What makes a better nanobody against a Burkholderiales colicin immunity protein

The starting design is a 115-residue nanobody modelled against a colicin immunity protein from Burkholderiales, where it sits across a loop, the strand that follows it and a helix. Every structure and effect on binding here is computed, not measured.

Target sequence: MEIDIQRRYDSSDDFFSVGGSVVMKLSVDAAIAVCARATQWGLVITRIEGGIWHFPGFEARVDCIWDGIDPPVDVGAAEKNNQAAAEFIRSESDVHDVFVVTAPQLTG

Starting nanobody: QLQLVESGGGLVQAGGSMRLSCAASRNIADANVGWHRQAPGKQRELVAKIYKSDIFYADSVKGRFTISRDNTKNTVYLQMNSLKVEDTAVYYCAAFLNDEPKLYWGQGTQVTVSS

Computed backbone of the complex, before any changes:
Amino acid sequence: MEIDIQRRYDSSDDFFSVGGSVVMKLSVDAAIAVCARATQWGLVITRIEGGIWHFPGFEARVDCIWDGIDPPVDVGAAEKNNQAAAEFIRSESDVHDVFVVTAPQLTG
Amino acid sequence: QLQLVESGGGLVQAGGSMRLSCAASRNIADANVGWHRQAPGKQRELVAKIYKSDIFYADSVKGRFTISRDNTKNTVYLQMNSLKVEDTAVYYCAAFLNDEPKLYWGQGTQVTVSS
Repeated sequence: MEIDIQRRYDSSDDFFSVGGSVVMKLSVDAAIAVCARATQWGLVITRIEGGIWHFPGFEARVDCIWDGIDPPVDVGAAEKNNQAAAEFIRSESDVHDVFVVTAPQLTG
Repeated sequence: QLQLVESGGGLVQAGGSMRLSCAASRNIADANVGWHRQAPGKQRELVAKIYKSDIFYADSVKGRFTISRDNTKNTVYLQMNSLKVEDTAVYYCAAFLNDEPKLYWGQGTQVTVSS
């Protein structure tokens, strides 16, 4: 399945269907849902990069960067981490409307 | 459960300098910390932000303002040089914590730049 680099994706299902992707641009709601559901997919959020969407591109912003814990981690630590990632996106959503999420397997 | 207290504001002449402090009630070394400002009748705007080694400045303050932190004092600073009348605003500190994840705000400190 090829990712459209000129598209902002509105569903976390697109993210999970490809096993996560560092090139998939996500809307606010999709990115929050990715973070909230990541643990049940065995994933831990290690980095969020936000920006401003200017179709057909994305203005990456150094003022919207978040780092999480690195795998391997247990499920409890991953869940706590992934909830913090979701809250970070919520706290930035007044200004930033596009996100890229790095989510490796929590086992490493 | 984070308290942020801004200080250092006041009246300063254009061209002058002032340093603001944001004292935190707990360790904020890994926090995402920003200075925002709101002039009368305007929307609050981000001025500068520090997160680990990443530092952001709004275009209107680049080269004049410097954000820094002292982790031993749980304090973030905003050094403001070459102040202009348009820098007049209430300055707010905000921080995002991973272990209590939400955005925390201080009550603000007034900066008034007179010509």

Residues are numbered sequentially along each chain, not by an antibody scheme. CDR2 of the nanobody covers the loop and strand. Its Asp54 and Phe56 rest on target Val62, while Phe56, Lys49 and framework Leu46 gather around target Asp63. Lys49 also hydrogen bonds to that aspartate's backbone and forms a salt bridge with target Glu92. Nanobody Tyr51 lies along the strand, and Lys52 pairs with target Asp67.

From CDR1, Asn32 hydrogen bonds to the backbone of target Ile65. In CDR3, Phe96 and Asn98 meet target Trp66, and Phe96 and Pro101 lie against the helix. All mutations below are in the nanobody.

1. Mutating aspartate 54 to arginine in the starting design is predicted to boost binding. The aspartate touches only target Val62. Arginine keeps that contact, reaches target Ile65 and forms a salt bridge with target Asp67, although it also approaches the like charge of target Arg47. The gain could come from wider packing, from removing a negative charge near an acidic surface, or from the new charge pair. This design becomes the current lead.

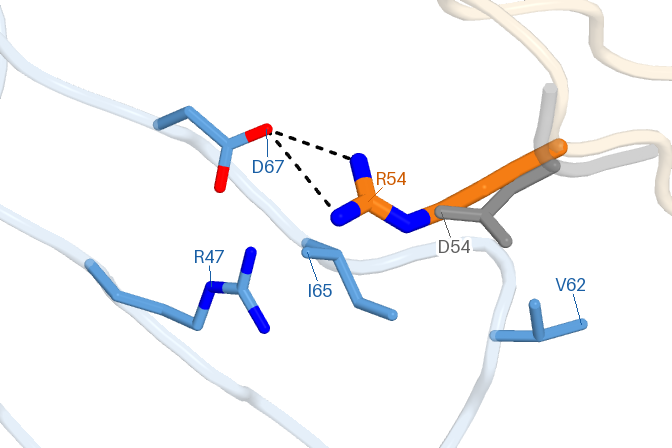
Aspartate 54 to arginine, with the old side chain in gray, the new one in orange, and target Arg47, Val62, Ile65 and Asp67 in blue. In every panel, a dashed line is a polar contact in that particular model; some don't hold up in repeat predictions, and the text doesn't count them.

2. Tyrosine 51 to histidine, also in CDR2, is predicted to be beneficial. Tyrosine lies on target Ile65 and Trp66 and hydrogen bonds to the backbone of target Asp67. Histidine bonds instead to the backbone of Ile65, and nanobody Lys52 now settles against Asp67. The smaller polar ring may fit the exposed strand backbone more comfortably. His51 joins Arg54 in the current lead.

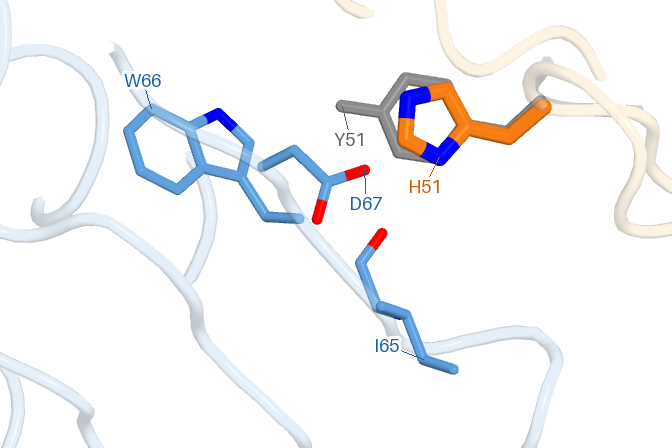
Tyrosine 51 to histidine, beside target Ile65, Trp66 and Asp67.

3. For phenylalanine 56 to leucine, the predicted effect is strongly negative. In the current lead, this CDR2 ring lies against Arg61, Val62 and Asp63 of the target loop. With leucine, the nanobody cannot be placed reliably on the target. Leucine is hydrophobic but branched, which suggests that the loop needs a broad, flat partner. Phe56 stays.

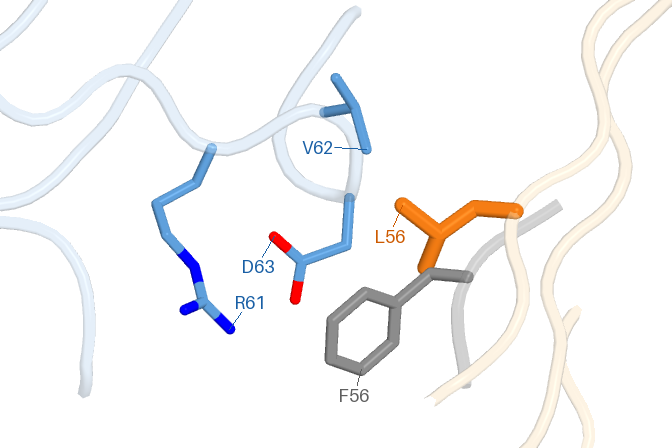
Phenylalanine 56 to leucine, near target Arg61, Val62 and Asp63.

4. In CDR3, proline 101 to alanine is expected to help. Both residues sit against Ala84 and Glu87 of the target helix, so the contacts do not explain the gain. One possibility is that alanine relaxes proline's backbone constraint while keeping a small nonpolar surface. The current lead now carries Arg54, His51 and Ala101.

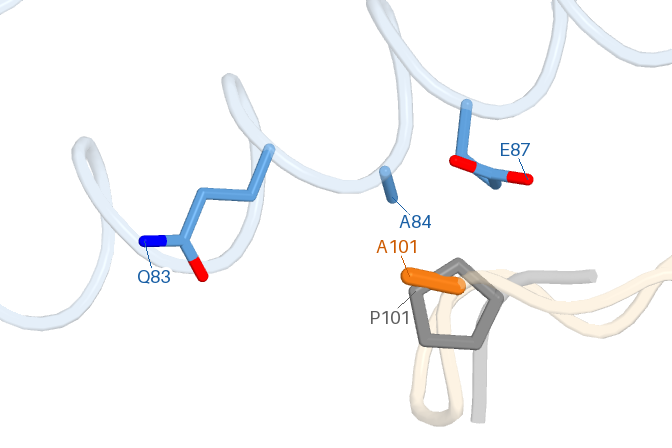
Proline 101 to alanine, facing target Gln83, Ala84 and Glu87.

5. Changing phenylalanine 56 to tyrosine is predicted to be neutral. The ring still covers target Val62 and Asp63, and tyrosine adds a hydrogen bond to target Arg61. Keeping the aromatic ring seems to be what matters, while the new bond may only replace one that the partners would make with water. The current lead keeps phenylalanine.

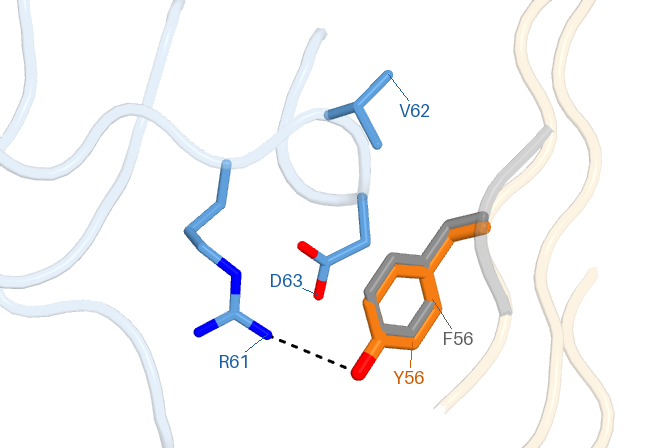
Phenylalanine 56 to tyrosine, with target Arg61, Val62 and Asp63.

6. The CDR1 mutation asparagine 32 to valine is predicted to diminish binding sharply. Asparagine hydrogen bonds to the backbone of target Ile65, whereas valine has no polar side-chain group and only grazes that residue. Nanobody His51 also loses its bond to Ile65, and Lys52 its packing against target Asp67. The amide may therefore help align CDR2 on the strand, and it is retained.

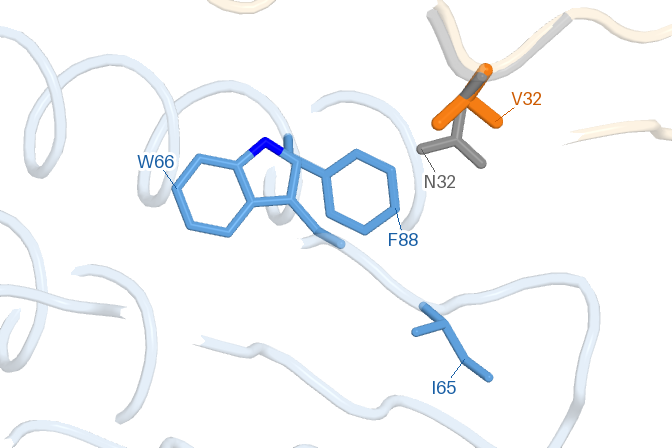
Asparagine 32 to valine, near target Ile65, Trp66 and Phe88.

7. Arginine 54 to leucine is predicted to be harmless, though no improvement. Leucine preserves the packing on target Val62 and Ile65 but gives up both the salt bridge to target Asp67 and the like-charge approach to target Arg47. Nearby, nanobody His51 moves its hydrogen bond to Asp67 and its packing to Ile65. The salt bridge thus looks dispensable as long as the hydrophobic patch is covered. Arg54 remains in the current lead.

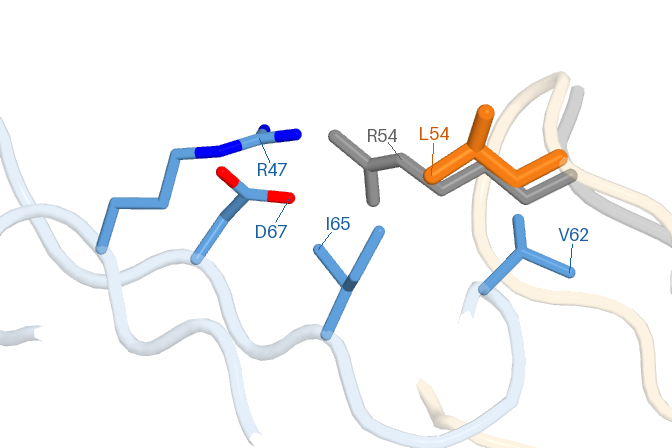
Arginine 54 to leucine, among target Arg47, Val62, Ile65 and Asp67.

8. A design with lysine 52 to tyrosine has a large negative predicted effect. This CDR2 lysine lies against target Asp67 and forms a salt bridge with it, and with tyrosine no dependable arrangement of the complex emerges. Loss of the positive charge is a plausible cause, but this substitution cannot separate it from the burden of a bulky, rigid ring. Lys52 is kept.

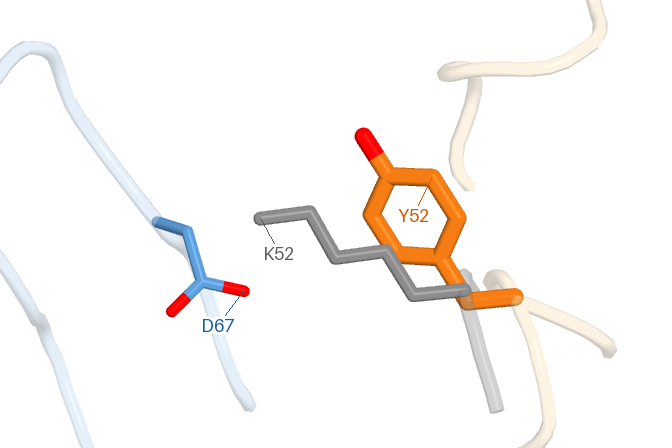
Lysine 52 to tyrosine, next to target Asp67.

9. Mutating asparagine 32 to phenylalanine is expected to hurt. The ring reaches target Ile65, Trp66 and Phe88, but neither it nor nanobody His51 bonds to the Ile65 backbone. Elsewhere, Leu46 leaves target Asp63 and His51 leaves target Asp67, while Lys49 gains a salt bridge to target Asp63 and Phe56 touches target Arg61. The added packing may explain why the damage is milder than with valine, yet it apparently cannot replace the hydrogen bonds. The current lead is unchanged.

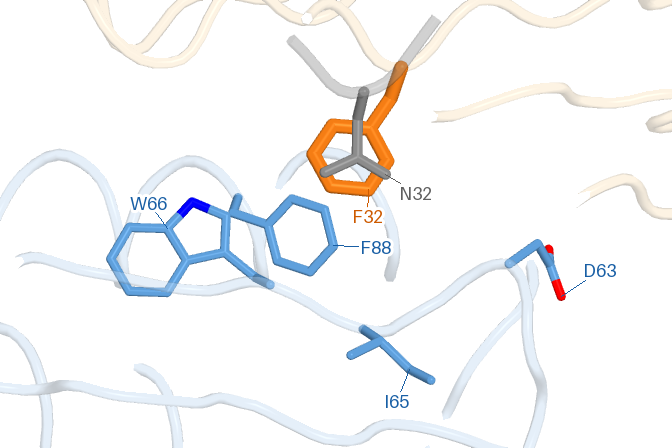
Asparagine 32 to phenylalanine, with target Asp63, Ile65, Trp66 and Phe88.

10. Alanine 101 to serine is predicted to be deleterious. Alanine touches target Ala84 and Glu87. Serine stays on Ala84 and hydrogen bonds to its backbone, but loses Glu87. A hydroxyl must shed water to enter an interface, and here the new bond may not repay that cost. Alanine carries forward.

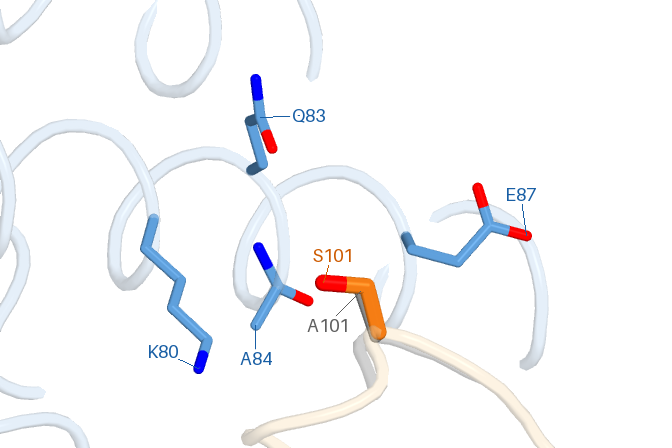
Alanine 101 to serine, facing target Lys80, Gln83, Ala84 and Glu87.

11. With arginine 54 to tyrosine, predicted binding is essentially unchanged. Tyrosine lacks the salt bridge to target Asp67, but it leans on target Arg47, hydrogen bonds to it, and still covers target Val62 and Ile65. Nanobody His51 rearranges as in design 7. Arginine, leucine and tyrosine differ widely in chemistry, so their shared packing is the likeliest reason they fare alike. The current lead retains arginine.

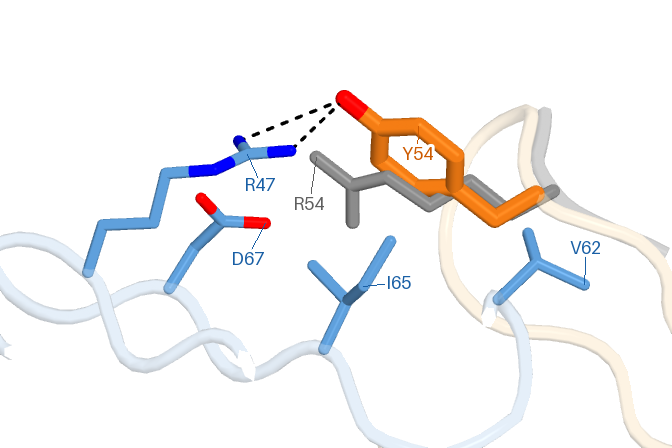
Arginine 54 to tyrosine, among target Arg47, Val62, Ile65 and Asp67.

12. In CDR3, phenylalanine 96 to lysine is predicted to be very harmful. The phenylalanine spans Trp66 on the target strand and Glu87, Phe88 and Ser91 on the target helix. The lysine design has no trustworthy placement, even with Glu87 available as a charge partner. A flexible, charged chain is probably a poor match for this partly aromatic surface, and the mutation is dropped.

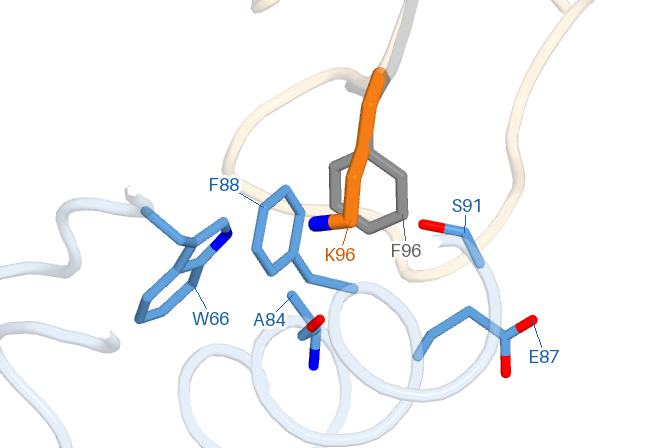
Phenylalanine 96 to lysine, laid onto the earlier design's pose, with target Trp66, Ala84, Glu87, Phe88 and Ser91.

13. Phenylalanine 96 to leucine is predicted to diminish binding greatly. The ring that meets target Trp66 and Phe88 is gone, and the modelled complex is too uncertain to assign new contacts. Since leucine is uncharged and nonpolar, hydrophobicity alone appears insufficient at this position. The current lead keeps Phe96.

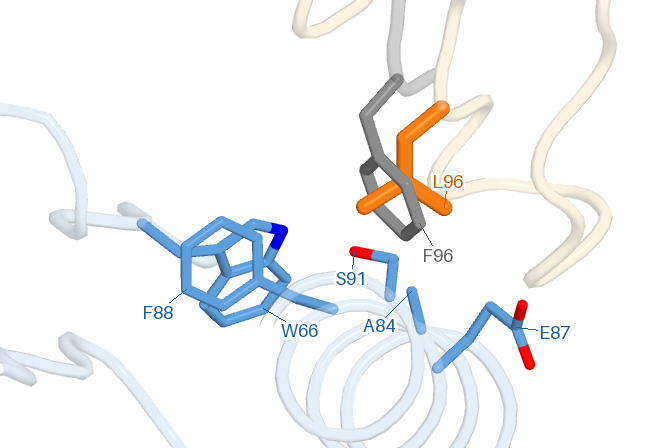
Phenylalanine 96 to leucine, near target Trp66, Ala84, Glu87, Phe88 and Ser91.

14. Changing arginine 54 to glycine is expected to hurt badly. Glycine makes no lasting contact, giving up arginine's hold on target Val62, Ile65 and Asp67. Nanobody Lys52 loses its salt bridge, and His51 trades its backbone bond and its packing on Asp67 for packing on Ile65. New hydrogen bonds from nanobody Ser53 to target Arg47 and Asp67 do not compensate. Glycine probably both uncovers the hydrophobic patch and loosens CDR2, and it is not adopted.

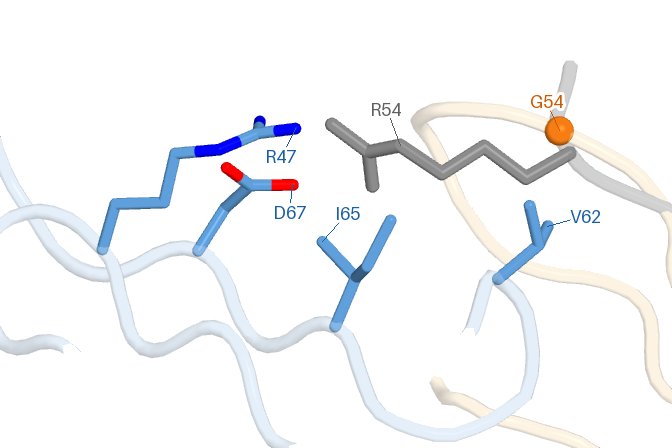
Arginine 54 to glycine, with target Arg47, Val62, Ile65 and Asp67.

15. For phenylalanine 96 to methionine, the predicted effect is severely negative. Where phenylalanine links target Trp66 with the helix, methionine yields no well-defined complex. It is nonpolar and fairly close in size, so the missing property may be the rigid, flat face of the ring. The current lead stands.

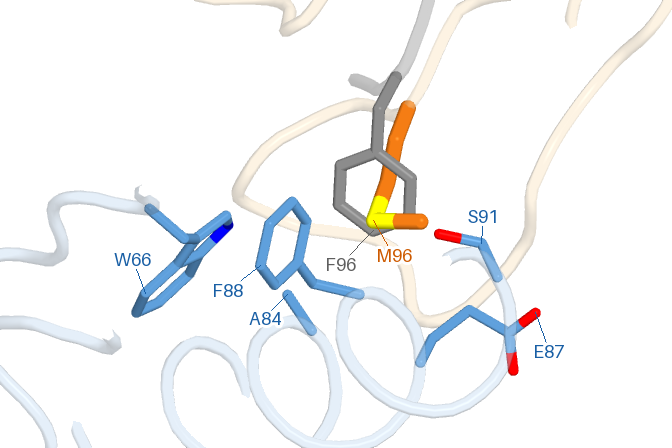
Phenylalanine 96 to methionine, beside target Trp66, Ala84, Glu87, Phe88 and Ser91.

16. Asparagine 32 to aspartate is predicted to be highly deleterious. The bond to the backbone of target Ile65 disappears, leaving only faint contact with target Ile65 and Phe88. Nanobody His51 loses its own backbone bond, and both it and Lys52 stop packing against target Asp67. Aspartate has nearly the shape of asparagine, but its charged side chain cannot donate a hydrogen bond, which points to the amide donor as the useful feature. Asn32 stays.

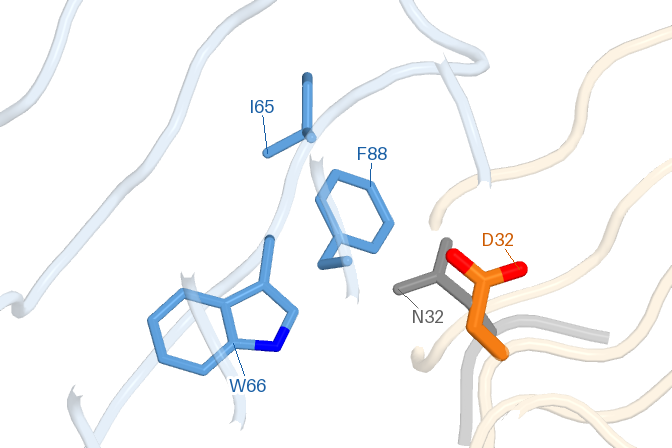
Asparagine 32 to aspartate, near target Ile65, Trp66 and Phe88.

17. Mutating phenylalanine 96 to valine is expected to hurt greatly, and no reliable binding geometry is found. Short, branched valine presumably cannot stretch from target Trp66 to Phe88 and Ser91 as the ring does. Together with lysine, leucine and methionine, it suggests a need for aromatic shape as well as reach. The mutation is set aside.

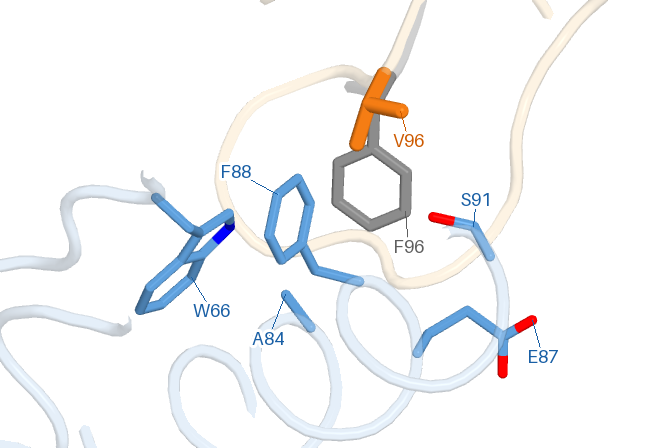
Phenylalanine 96 to valine, superimposed on the earlier design's pose, with target Trp66, Ala84, Glu87, Phe88 and Ser91.

18. In CDR2, phenylalanine 56 to methionine is predicted to be very harmful. Methionine touches target Val62 and Asp63 just as phenylalanine does, so the local contacts do not explain the result. Farther away, nanobody His51 and Lys52 lose packing on target Asp67, and Phe96 loses target Trp66. The ring at 56 may help set how the whole nanobody sits, and it remains in the current lead.

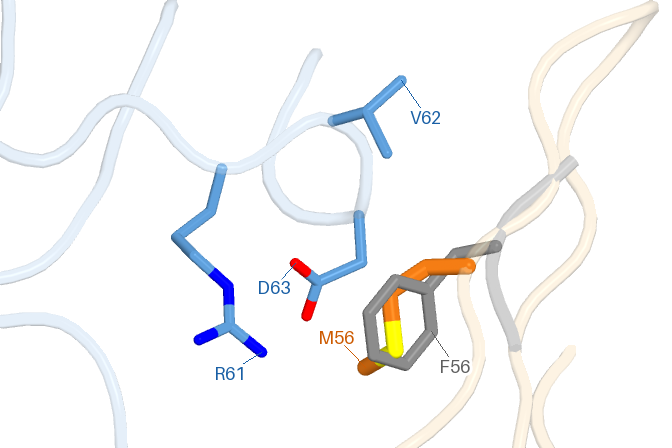
Phenylalanine 56 to methionine, beside target Arg61, Val62 and Asp63.

19. Phenylalanine 56 to asparagine is predicted to diminish binding severely. A small polar amide replaces the ring that covers target Val62 and Asp63, and the nanobody's position becomes uncertain. This fits an aromatic preference, since tyrosine is the only tested replacement that holds up. The current lead is kept.

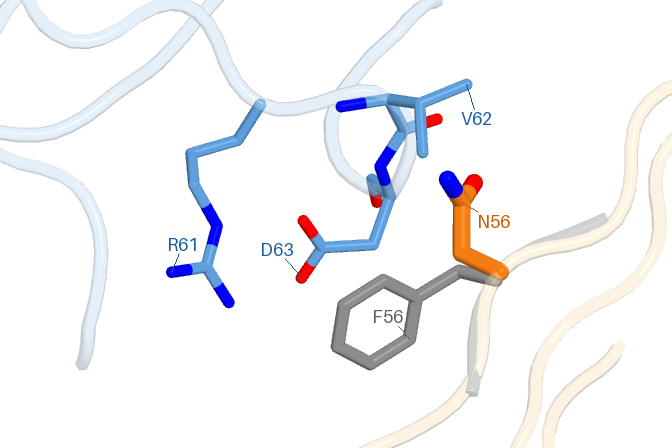
Phenylalanine 56 to asparagine, laid onto the earlier design's pose, with target Arg61, Val62 and Asp63.

The best design overall is design 4, which combines tyrosine 51 to histidine, aspartate 54 to arginine and proline 101 to alanine. It is predicted to bind far better than the starting design, and its interface is modelled with confidence.

Final nanobody: QLQLVESGGGLVQAGGSMRLSCAASRNIADANVGWHRQAPGKQRELVAKIHKSRIFYADSVKGRFTISRDNTKNTVYLQMNSLKVEDTAVYYCAAFLNDEAKLYWGQGTQVTVSS

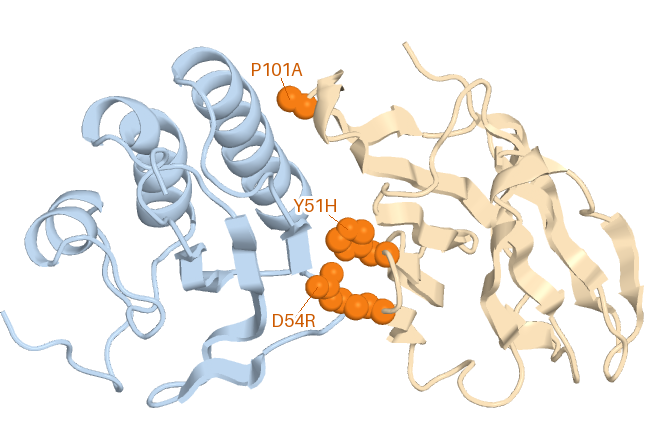
The final complex, with the target in pale blue, the nanobody in pale orange, and the side chains that differ from the start as orange spheres.

For this target, the predictions favor a binder with aromatic anchors on the helix and loop, and polar contacts along the strand. Nanobody position 96 calls for phenylalanine against target Trp66 and the helix, and position 56 for phenylalanine or tyrosine over target Val62 and Asp63. Along the strand, they favor Asn32 and His51 by the backbone of target Ile65, and Lys52 opposite target Asp67.

Nanobody position 54 is more permissive, accepting arginine, leucine or tyrosine, each of which covers target Val62 and Ile65. At position 101, small nonpolar alanine is preferred to proline or serine. The predictions argue against nonaromatic residues at 56 and 96, glycine or aspartate at 54, tyrosine at 52, and giving up the amide at 32. They also give little reason to add a hydrogen bond for its own sake, since the new ones from Tyr54, Tyr56 and Ser101 bring no predicted gain.